The binder covered a mostly helical face of a tetratricopeptide repeat protein from Rotaria sp. Silwood1, where nonpolar side chains lay among charged ones beside a short loop. The sequence used may be just one domain of that protein.

Target sequence: MHEKSLAIRLHDLPKNHLDIATSYYNISLVYFKQCDYEKAIEFLNKTLEIELHSFPPNHLNLGKTYDTLAGALYEQGSFKEALENMMKSFKINSIYLSRNHPTIIDNLEKITFMTCRYEQWRRSNEVRERFSEKNNSPE

The starting design was a minibinder of 69 residues: MSERRERLIRRLERLIANLAQALRTGNTRAVAQARRAIAEFIADYRRDDDDDDDDDDDRRDDDRDDDRR

In silico complex, binder last:
């Protein structure tokens, strides 16, 4: 059902680029709720591709898409990419939203939290690689 | 206004980099210091009527006061 609706939207590309992006975004939310973060990220990237061609680079809709993408990346364990996308979301949102807007505060708190998770993951990954290399290396 | 926002974003990026570096070293005092600096940035950023609009003078008294210890 959704794929046939998507095929119709793609056929009307010149008139309905934003409708296609909206459909991709909504599909990503369905996958996100199902904890299928790989699929959620796939459709969020399709959303971004359309939005970046359709909007100026600091359009508010990009801030929303980056925020959701950062969330999906975080749940997938891609902490570096999650942090990068949350920073992009904050930079855009800060253009349009007041300084005490709940979205802005949420962005800043998530940036801090994601920094910590990325560095925790990075240190654990470095230790794991050293251990594996010593155990498997013929040296 | 735009210039002020860009300065605030660069300040945040520096603070995040400092936290990341502190975490890499495992120095718990440095981590606590970096977390406090970010919390202070967030608190300052939340104030609508703060003197942040005057930062275009390129002069924050806080920076100079830090020099005079």
């Amino acid at each position: 059902m959704h794929e046939k609706s998507l095929a119709i939207r793609l056929h009307d590309l010149p008139k309905n680029h934003l409708d296609i992006a909206t459909s991709y975004y909504n599909i990503s939310l369905v996958y996100f709720k199902q904890c299928d973060y790989e699929k959620a990220i796939e459709f969020l990237n399709k959303t971004l591709e359309i939005e970046l061609h359709s909007f100026p680079p600091n359009h508010l809709n990009l801030g929303k898409t980056y925020d959701t993408l950062a969330g999906a990346l975080y749940e997938q364990g891609s902490f570096k990419e999650a942090l990068e996308n949350m920073m992009k979301s904050f930079k855009i949102n800060s253009i349009y939203l007041s300084r005490n807007h709940p979205t802005i505060i949420d962005n800043l708190e998530k940036i801090t939290f994601m920094t910590c998770r990325y560095e925790q993951w990075r240190r654990s990954n470095e230790v794991r690689e050293r251990f594996s290399e010593k155990n498997n290396s013929p040296e | 206004m735009s210039e002020r926002r860009e300065r605030l974003i660069r300040r945040l990026e520096r603070l995040i980099a400092n936290l990341a570096q502190a975490l890499r070293t495992g120095n718990t005092r440095a981590v606590a210091q970096a977390r406090r600096a970010i919390a202070e940035f967030i608190a300052d950023y939340r104030r609508d009527d703060d003197d942040d609009d005057d930062d275009d003078d390129d002069r924050r008294d806080d920076d100079r006061d830090d020099d005079r210890r």

All structures and effects on binding were predicted by computer, not measured. At the outset, the binder's first helix ran across the target from Ile95 to Glu119, while its second lay against target Ile105, Leu108 and Thr112. Each mutant was made from, and compared with, the best design so far, called the parent.

## Mutant 1: Arg4 and Leu19

With leucine in place of Arg4 and glutamate in place of Leu19, both in the binder's first helix, predicted binding deteriorated. Arg4 had sat near the like charge of target Arg99, and Leu19 had rested on target Thr115. The mutant could not be placed reliably on the target. Burying a charged glutamate may have cost more than relieving the repulsion saved, but the replacements were not tested separately. Neither was kept.

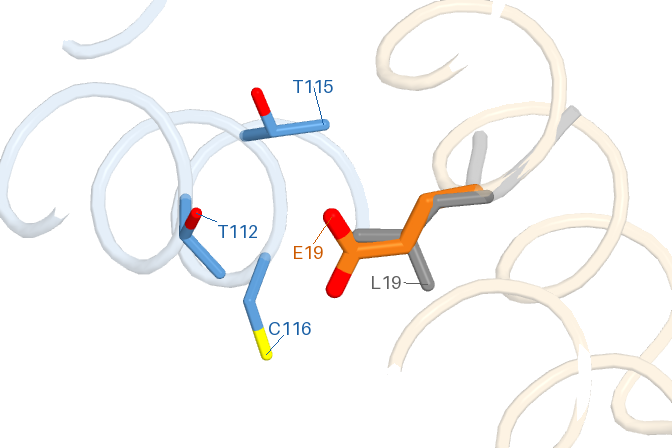
Glutamate in place of binder Leu19 near target Thr112, Thr115 and Cys116, with the old side chain gray, the new one orange and target residues blue. Throughout, dashed lines are the polar contacts of just the one model drawn; the text goes by what most predictions agree on, which may be fewer bonds.

## Mutant 2: Leu12 and Ile42

Asparagine in place of Leu12, together with leucine in place of Ile42, was computed to be negative for binding. Leu12 had lain against target Met87, Phe90 and Leu108, and Ile42 had reached that same leucine from the second helix. No dependable pose emerged. A polar amide on this greasy patch was the likelier culprit, although the change at 42 could have contributed. The parent stood.

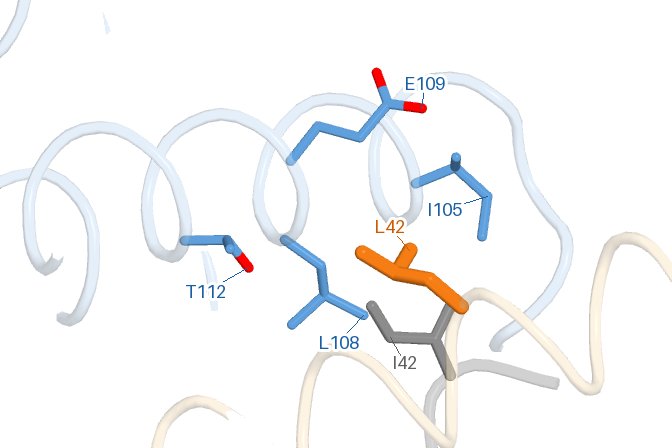
Leucine in place of binder Ile42, with target Ile105, Leu108, Glu109 and Thr112.

## Mutant 3: Leu23 and Tyr45

Valine in place of Leu23 and leucine in place of Tyr45 rendered the binder far more potent in the prediction. Val23 kept the contacts with target Cys116 and Glu119 and added Gln120. In the second helix, Tyr45 had touched target Phe90, Arg99 and Ile104, whereas Leu45 met Arg99 and Ile105.

Elsewhere, binder Arg5 gained hydrogen bonds to target Ser94 and the backbone of Lys91, and binder Leu8 reached Phe90, though binder Glu13 lost touch with Met87. The smaller side chains may have let the helices settle more snugly, but neither could be credited alone. This mutant became the parent.

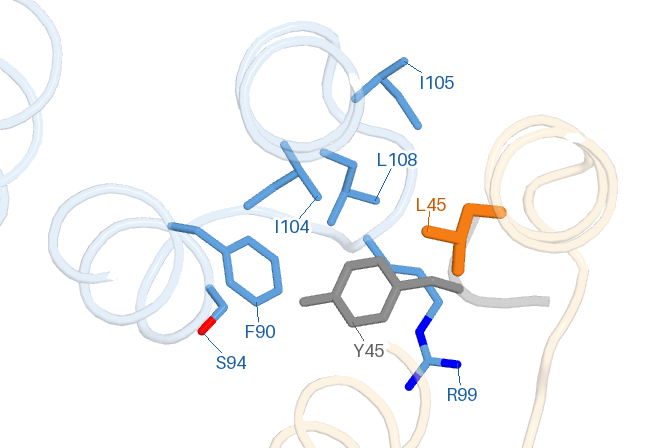
Leucine in place of binder Tyr45, with target Phe90, Arg99, Ile104 and Ile105 among the residues drawn.

## Mutant 4: Glu13

Aspartate in place of Glu13 left a much weaker predicted binder. The glutamate, in the first helix, had formed a salt bridge with target Lys91, and the mutant had no trustworthy pose. Aspartate carries the same charge on a side chain one carbon shorter, so reach probably mattered as well as charge. Glu13 was retained.

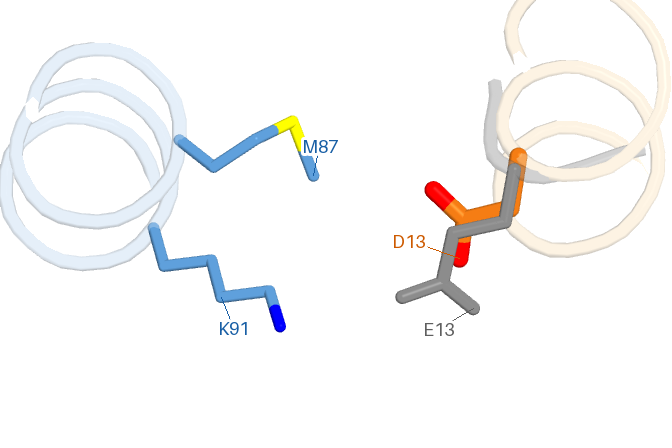
Aspartate in place of binder Glu13 near target Met87 and Lys91, with the mutant laid onto the earlier design's pose.

## Mutant 5: Leu12

Modelled binding improved with phenylalanine in place of Leu12. The leucine had contacted target Phe90 and Leu108, while the ring lay against Leu108 and Ile111, plausibly filling this nonpolar site more fully. Binder Glu13 regained target Met87, Leu8 shifted from target Phe90 to Arg99, and Asp48 formed a salt bridge with that arginine. Binder Arg24 lost a backbone hydrogen bond to target Arg123. Phe12 joined Val23 and Leu45 in the new parent.

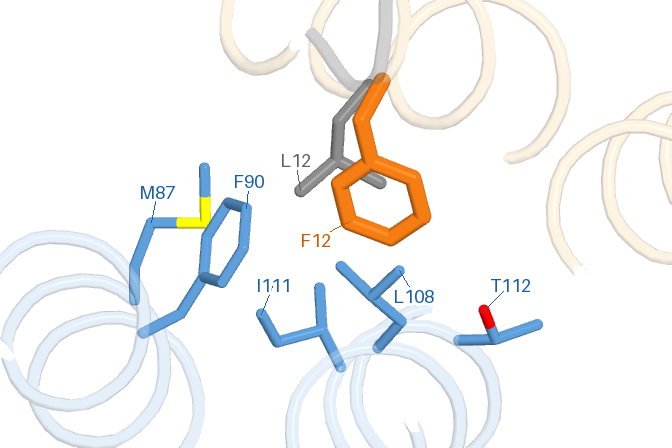
Phenylalanine in place of binder Leu12, amid target Met87, Phe90, Leu108, Ile111 and Thr112.

## Mutant 6: Ile16

The computed effect of phenylalanine in place of Ile16 was strongly negative. One helical turn beyond Phe12, the isoleucine had nestled against target Ile111, Thr112 and Thr115. The ring gave up Thr112 and reached Leu83. Despite some new packing elsewhere, binder Ile9 and Glu13 lost their packing against target Lys91 and Met87, respectively, suggesting that the extra bulk had shifted the helix. Ile16 stayed.

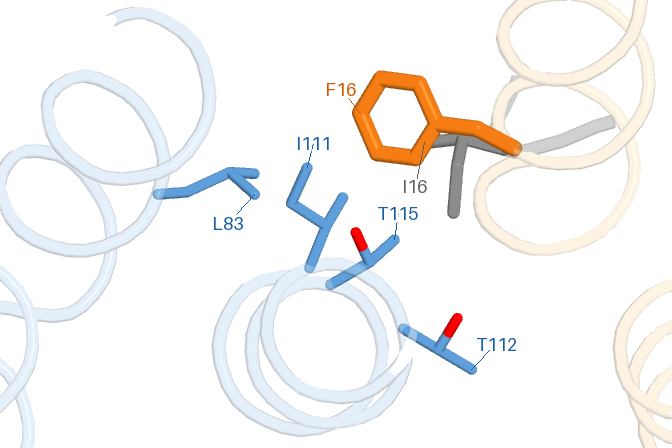
Phenylalanine in place of binder Ile16, with target Leu83, Ile111, Thr112 and Thr115.

## Mutant 7: Arg24

Tryptophan in place of Arg24 made the binder about as potent as the parent, by prediction. Near the end of the first helix, the arginine had paired with target Glu119 while sitting close to the like charge of Arg122. Tryptophan lay against target Arg122, Arg123 and Glu126, with a backbone hydrogen bond to Arg123. These gains seemingly just offset the lost salt bridge, and the replacement was not adopted.

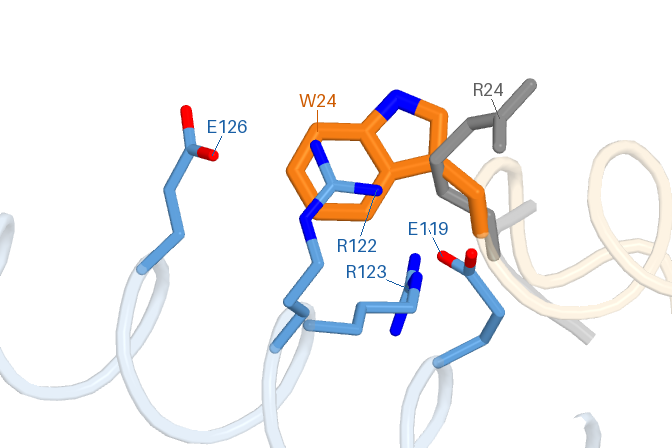
Tryptophan in place of binder Arg24, with target Glu119, Arg122, Arg123 and Glu126.

## Mutant 8: Arg35

Lysine in place of Arg35 left a binder expected to be about equally good. Both side chains, on the second helix, only grazed target Cys116, so exchanging positive residues probably altered little. A backbone hydrogen bond from binder Asp48 to target Asn100 disappeared without evident cost. The parent was unchanged.

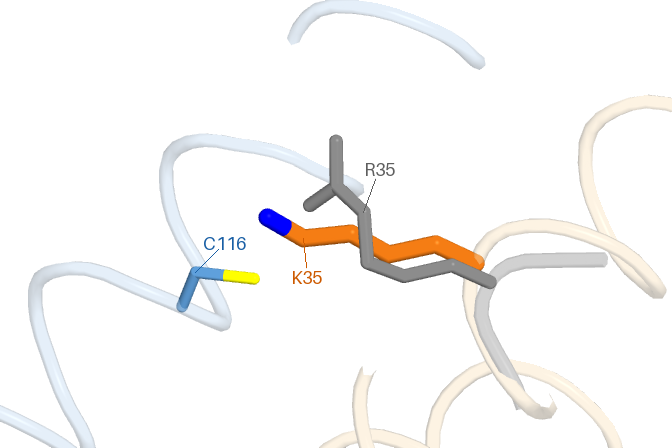
Lysine in place of binder Arg35, beside target Cys116.

## Mutant 9: Thr25 and Phe41

After serine in place of Thr25 and leucine in place of Phe41, predicted binding remained comparable. Serine, like threonine, merely brushed target Arg123. Phe41 had been at the fringe of target Leu108, and its successor made no lasting contact, while binder Leu8 picked up target Phe90. Both positions appeared peripheral, and neither replacement was carried forward.

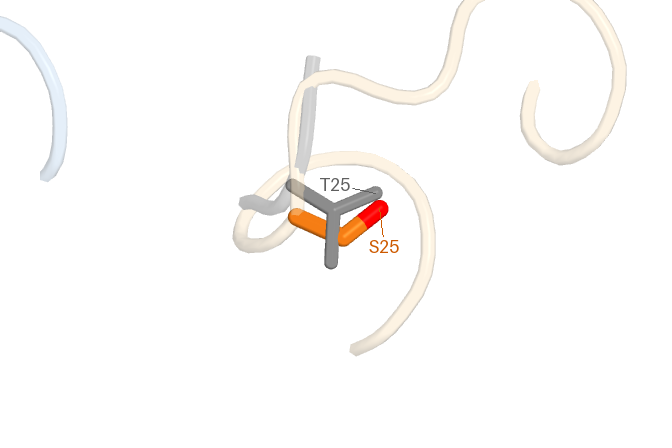
Serine in place of binder Thr25, with no target residue near enough to draw.

## Mutant 10: Asp51

Isoleucine in place of Asp51 was computed to be neutral for binding. Neither residue at this loop position touched the target consistently, so the added nonpolar surface presumably had nothing to bury itself against. Binder Arg24 gained a backbone hydrogen bond to target Arg123, and Asp48 lost its own to target Asn100. The parent remained.

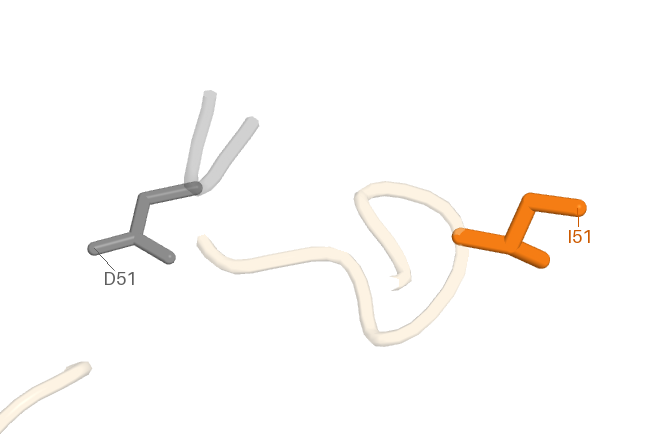
Isoleucine in place of binder Asp51, with the old binder laid onto the new pose and no target residue close enough to show.

## Mutant 11: Ala20

Phenylalanine in place of Ala20 rendered the binder far less potent in the model. The alanine had sat against target Glu119, but the ring met Tyr118 instead. Binder Val23 came away from target Gln120, and Asp48 from Arg99 and Asn100. The first helix probably passed too close to the target here to accommodate a ring without moving. Ala20 was kept.

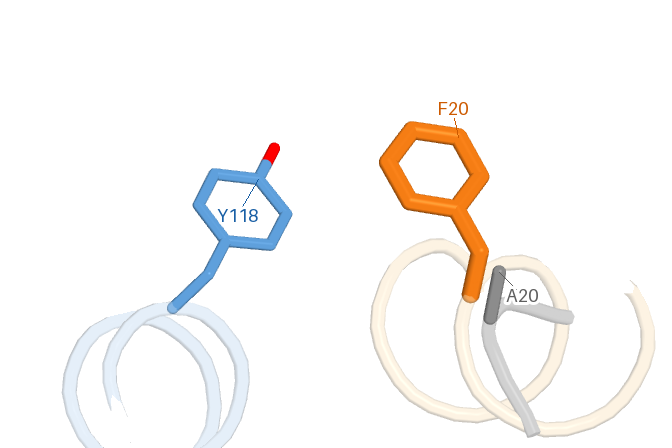
Phenylalanine in place of binder Ala20 beside target Tyr118, with the old binder laid onto the new pose.

## Mutant 12: Asp48

Glutamate in place of Asp48 left predicted binding about as strong as before. In the loop after the second helix, glutamate preserved the salt bridge to target Arg99 and also lay along that residue, but lacked the backbone hydrogen bond to Asn100. Binder Leu8 gained target Phe90. Side-chain length seemed to matter less here than at position 13, perhaps because a loop can adjust. Asp48 stayed.

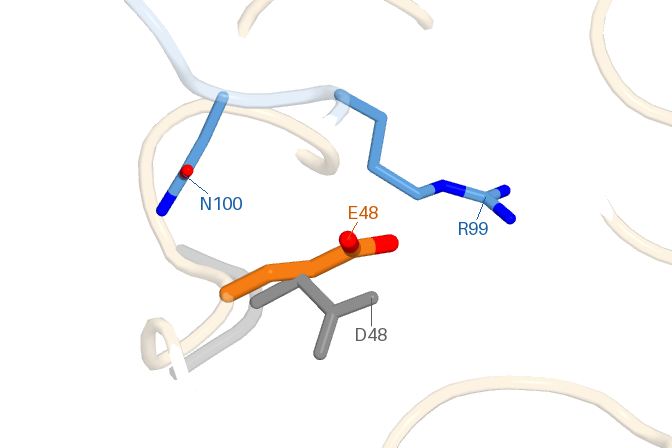
Glutamate in place of binder Asp48, with target Arg99 and Asn100.

## Mutant 13: Gly26

Modelled binding stayed much the same with aspartate in place of Gly26, in the loop between the helices. Glycine had scarcely reached target Arg123, whereas aspartate packed against it and formed a salt bridge. Meanwhile, binder Asp48 lost its bridge to target Arg99. One ion pair may simply have been traded for another, and the parent was retained.

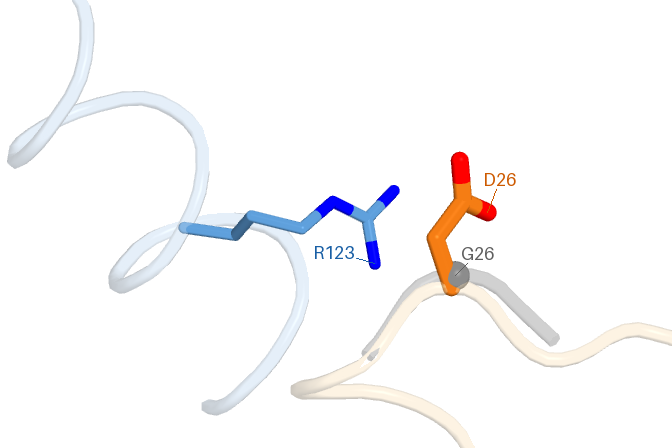
Aspartate in place of binder Gly26, next to target Arg123.

## Mutant 14: Arg46

The computed outcome for lysine in place of Arg46 was flat. From the second helix, each residue lay against target Ile105 and formed a salt bridge with Glu109, as suits a long carbon chain with a positive tip. The bridge between binder Asp48 and target Arg99 vanished at no apparent cost. Arg46 was kept.

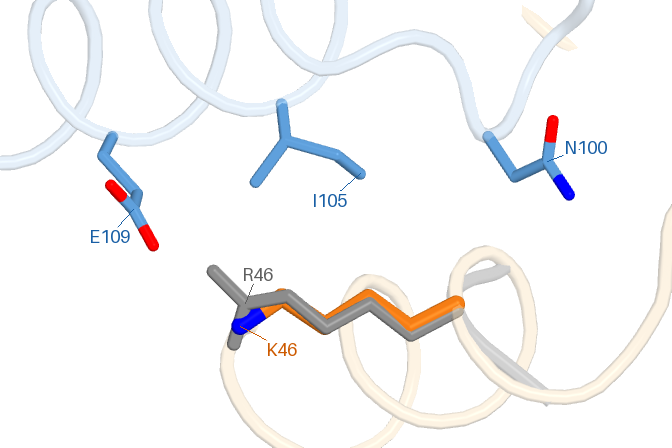
Lysine in place of binder Arg46, with target Asn100, Ile105 and Glu109.

## Mutant 15: Leu8

Methionine in place of Leu8 gave a binder of similar predicted potency. This flexible side chain in the first helix kept the contact with target Arg99 and extended to Phe90, while binder Asp48 lost its hydrogen bond to target Asn100. Leucine had also reached Phe90 in other mutants, so methionine may have offered little new. It was not adopted.

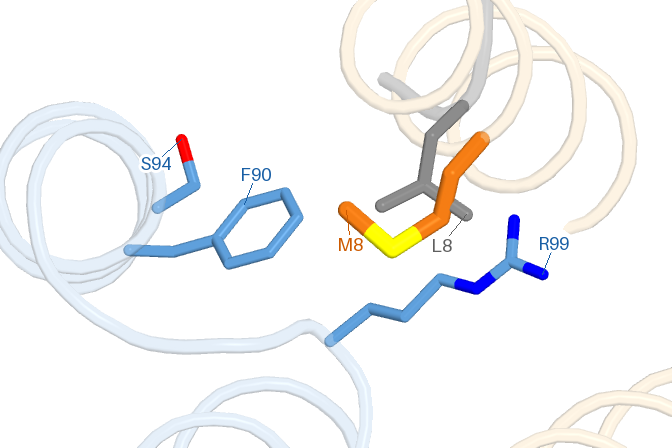
Methionine in place of binder Leu8, with target Phe90, Ser94 and Arg99.

## Mutant 16: Phe12 and Ala20

Alanine in place of Phe12 and glycine in place of Ala20 left a weaker binder in the prediction. Ala12 touched target Phe90 but not Leu108 or Ile111, and Gly20 only skimmed Thr115 and Glu119. Binder Arg5 and Ile9 gained contacts around target Ser94, while Ile38 lost target Thr112. Reduced packing and glycine's tendency to loosen helices could both have hurt, in unknown proportions. The parent stood.

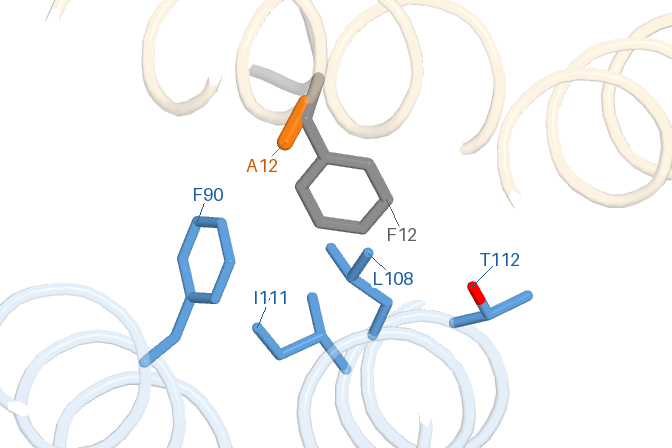
Alanine in place of binder Phe12, with target Phe90, Leu108, Ile111 and Thr112.

## Mutant 17: Ile9

Predicted binding deteriorated sharply with asparagine in place of Ile9. Isoleucine had rested on target Phe90 and Lys91, while asparagine made only glancing contact with Arg99. Binder Arg5 lost target Ile95, and Glu13 lost both Met87 and its salt bridge to Lys91. A nonpolar side chain here apparently anchored this stretch of the first helix. Ile9 was retained.

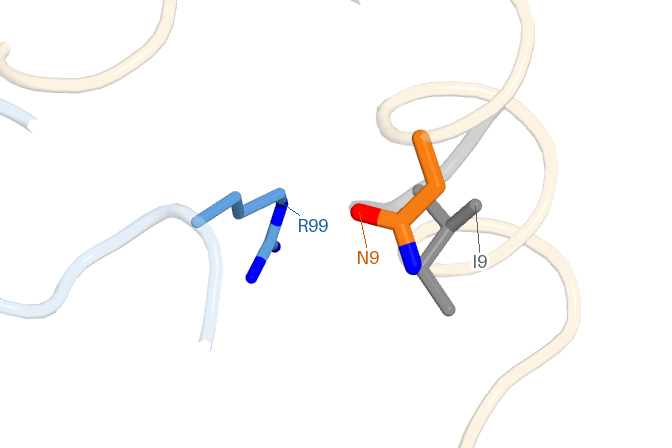
Asparagine in place of binder Ile9 near target Arg99, with the old binder laid onto the new pose.

## Mutant 18: Phe12 and Arg46

Leucine in place of Phe12, combined with glutamine in place of Arg46, was computed to be negative for binding. Leu12 contacted target Met87, Phe90 and Leu108 but missed Ile111. Uncharged Gln46 kept target Ile105 and lost the salt bridge to Glu109, and binder Asp48 lost its links to the target's loop. Undoing the gain of mutant 5 could explain the decline, so the cost of glutamine remained uncertain. Neither replacement was kept.

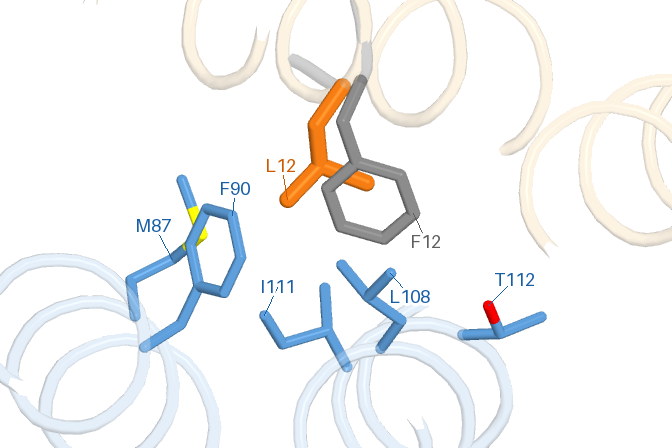
Leucine in place of binder Phe12, amid target Met87, Phe90, Leu108, Ile111 and Thr112.

## The design and its target

The best design overall was mutant 5, carrying Phe12, Val23 and Leu45. Its interface was modelled with confidence, and it was predicted to bind far better than the starting design.

Final sequence: MSERRERLIRRFERLIANLAQAVRTGNTRAVAQARRAIAEFIADLRRDDDDDDDDDDDRRDDDRDDDRR

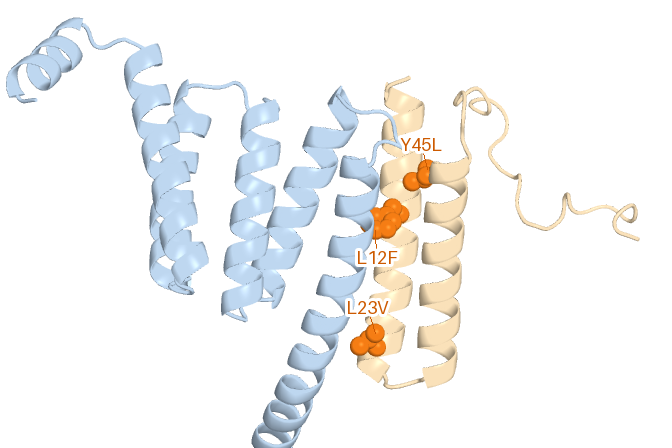
The whole final complex, with the target pale blue, the binder pale orange and side chains that differ from the start as orange spheres.

The predictions favored a closely fitted nonpolar stripe on the binder's first helix: isoleucine at 9 against target Phe90 and Lys91, phenylalanine at 12 against Leu108 and Ile111, isoleucine at 16 against Ile111, Thr112 and Thr115, and a small alanine at 20 against Glu119. Valine at 23 and leucine at 45 were favored as a pair. Binder Leu19, Ile38 and Ile42 completed the packing, though none was tested alone.

Among charged residues, the clearest preference was for glutamate at binder position 13, long enough to reach target Lys91. Either positive residue served at 46 opposite target Glu109, and either acid at 48 opposite Arg99, while new contacts around target Arg123 brought no net predicted gain. The predictions argued against rings at 16 or 20, a shorter acid at 13 and a polar residue at 9. Less directly, from paired replacements, they also argued against small or polar residues at 12 and a negative charge at 19.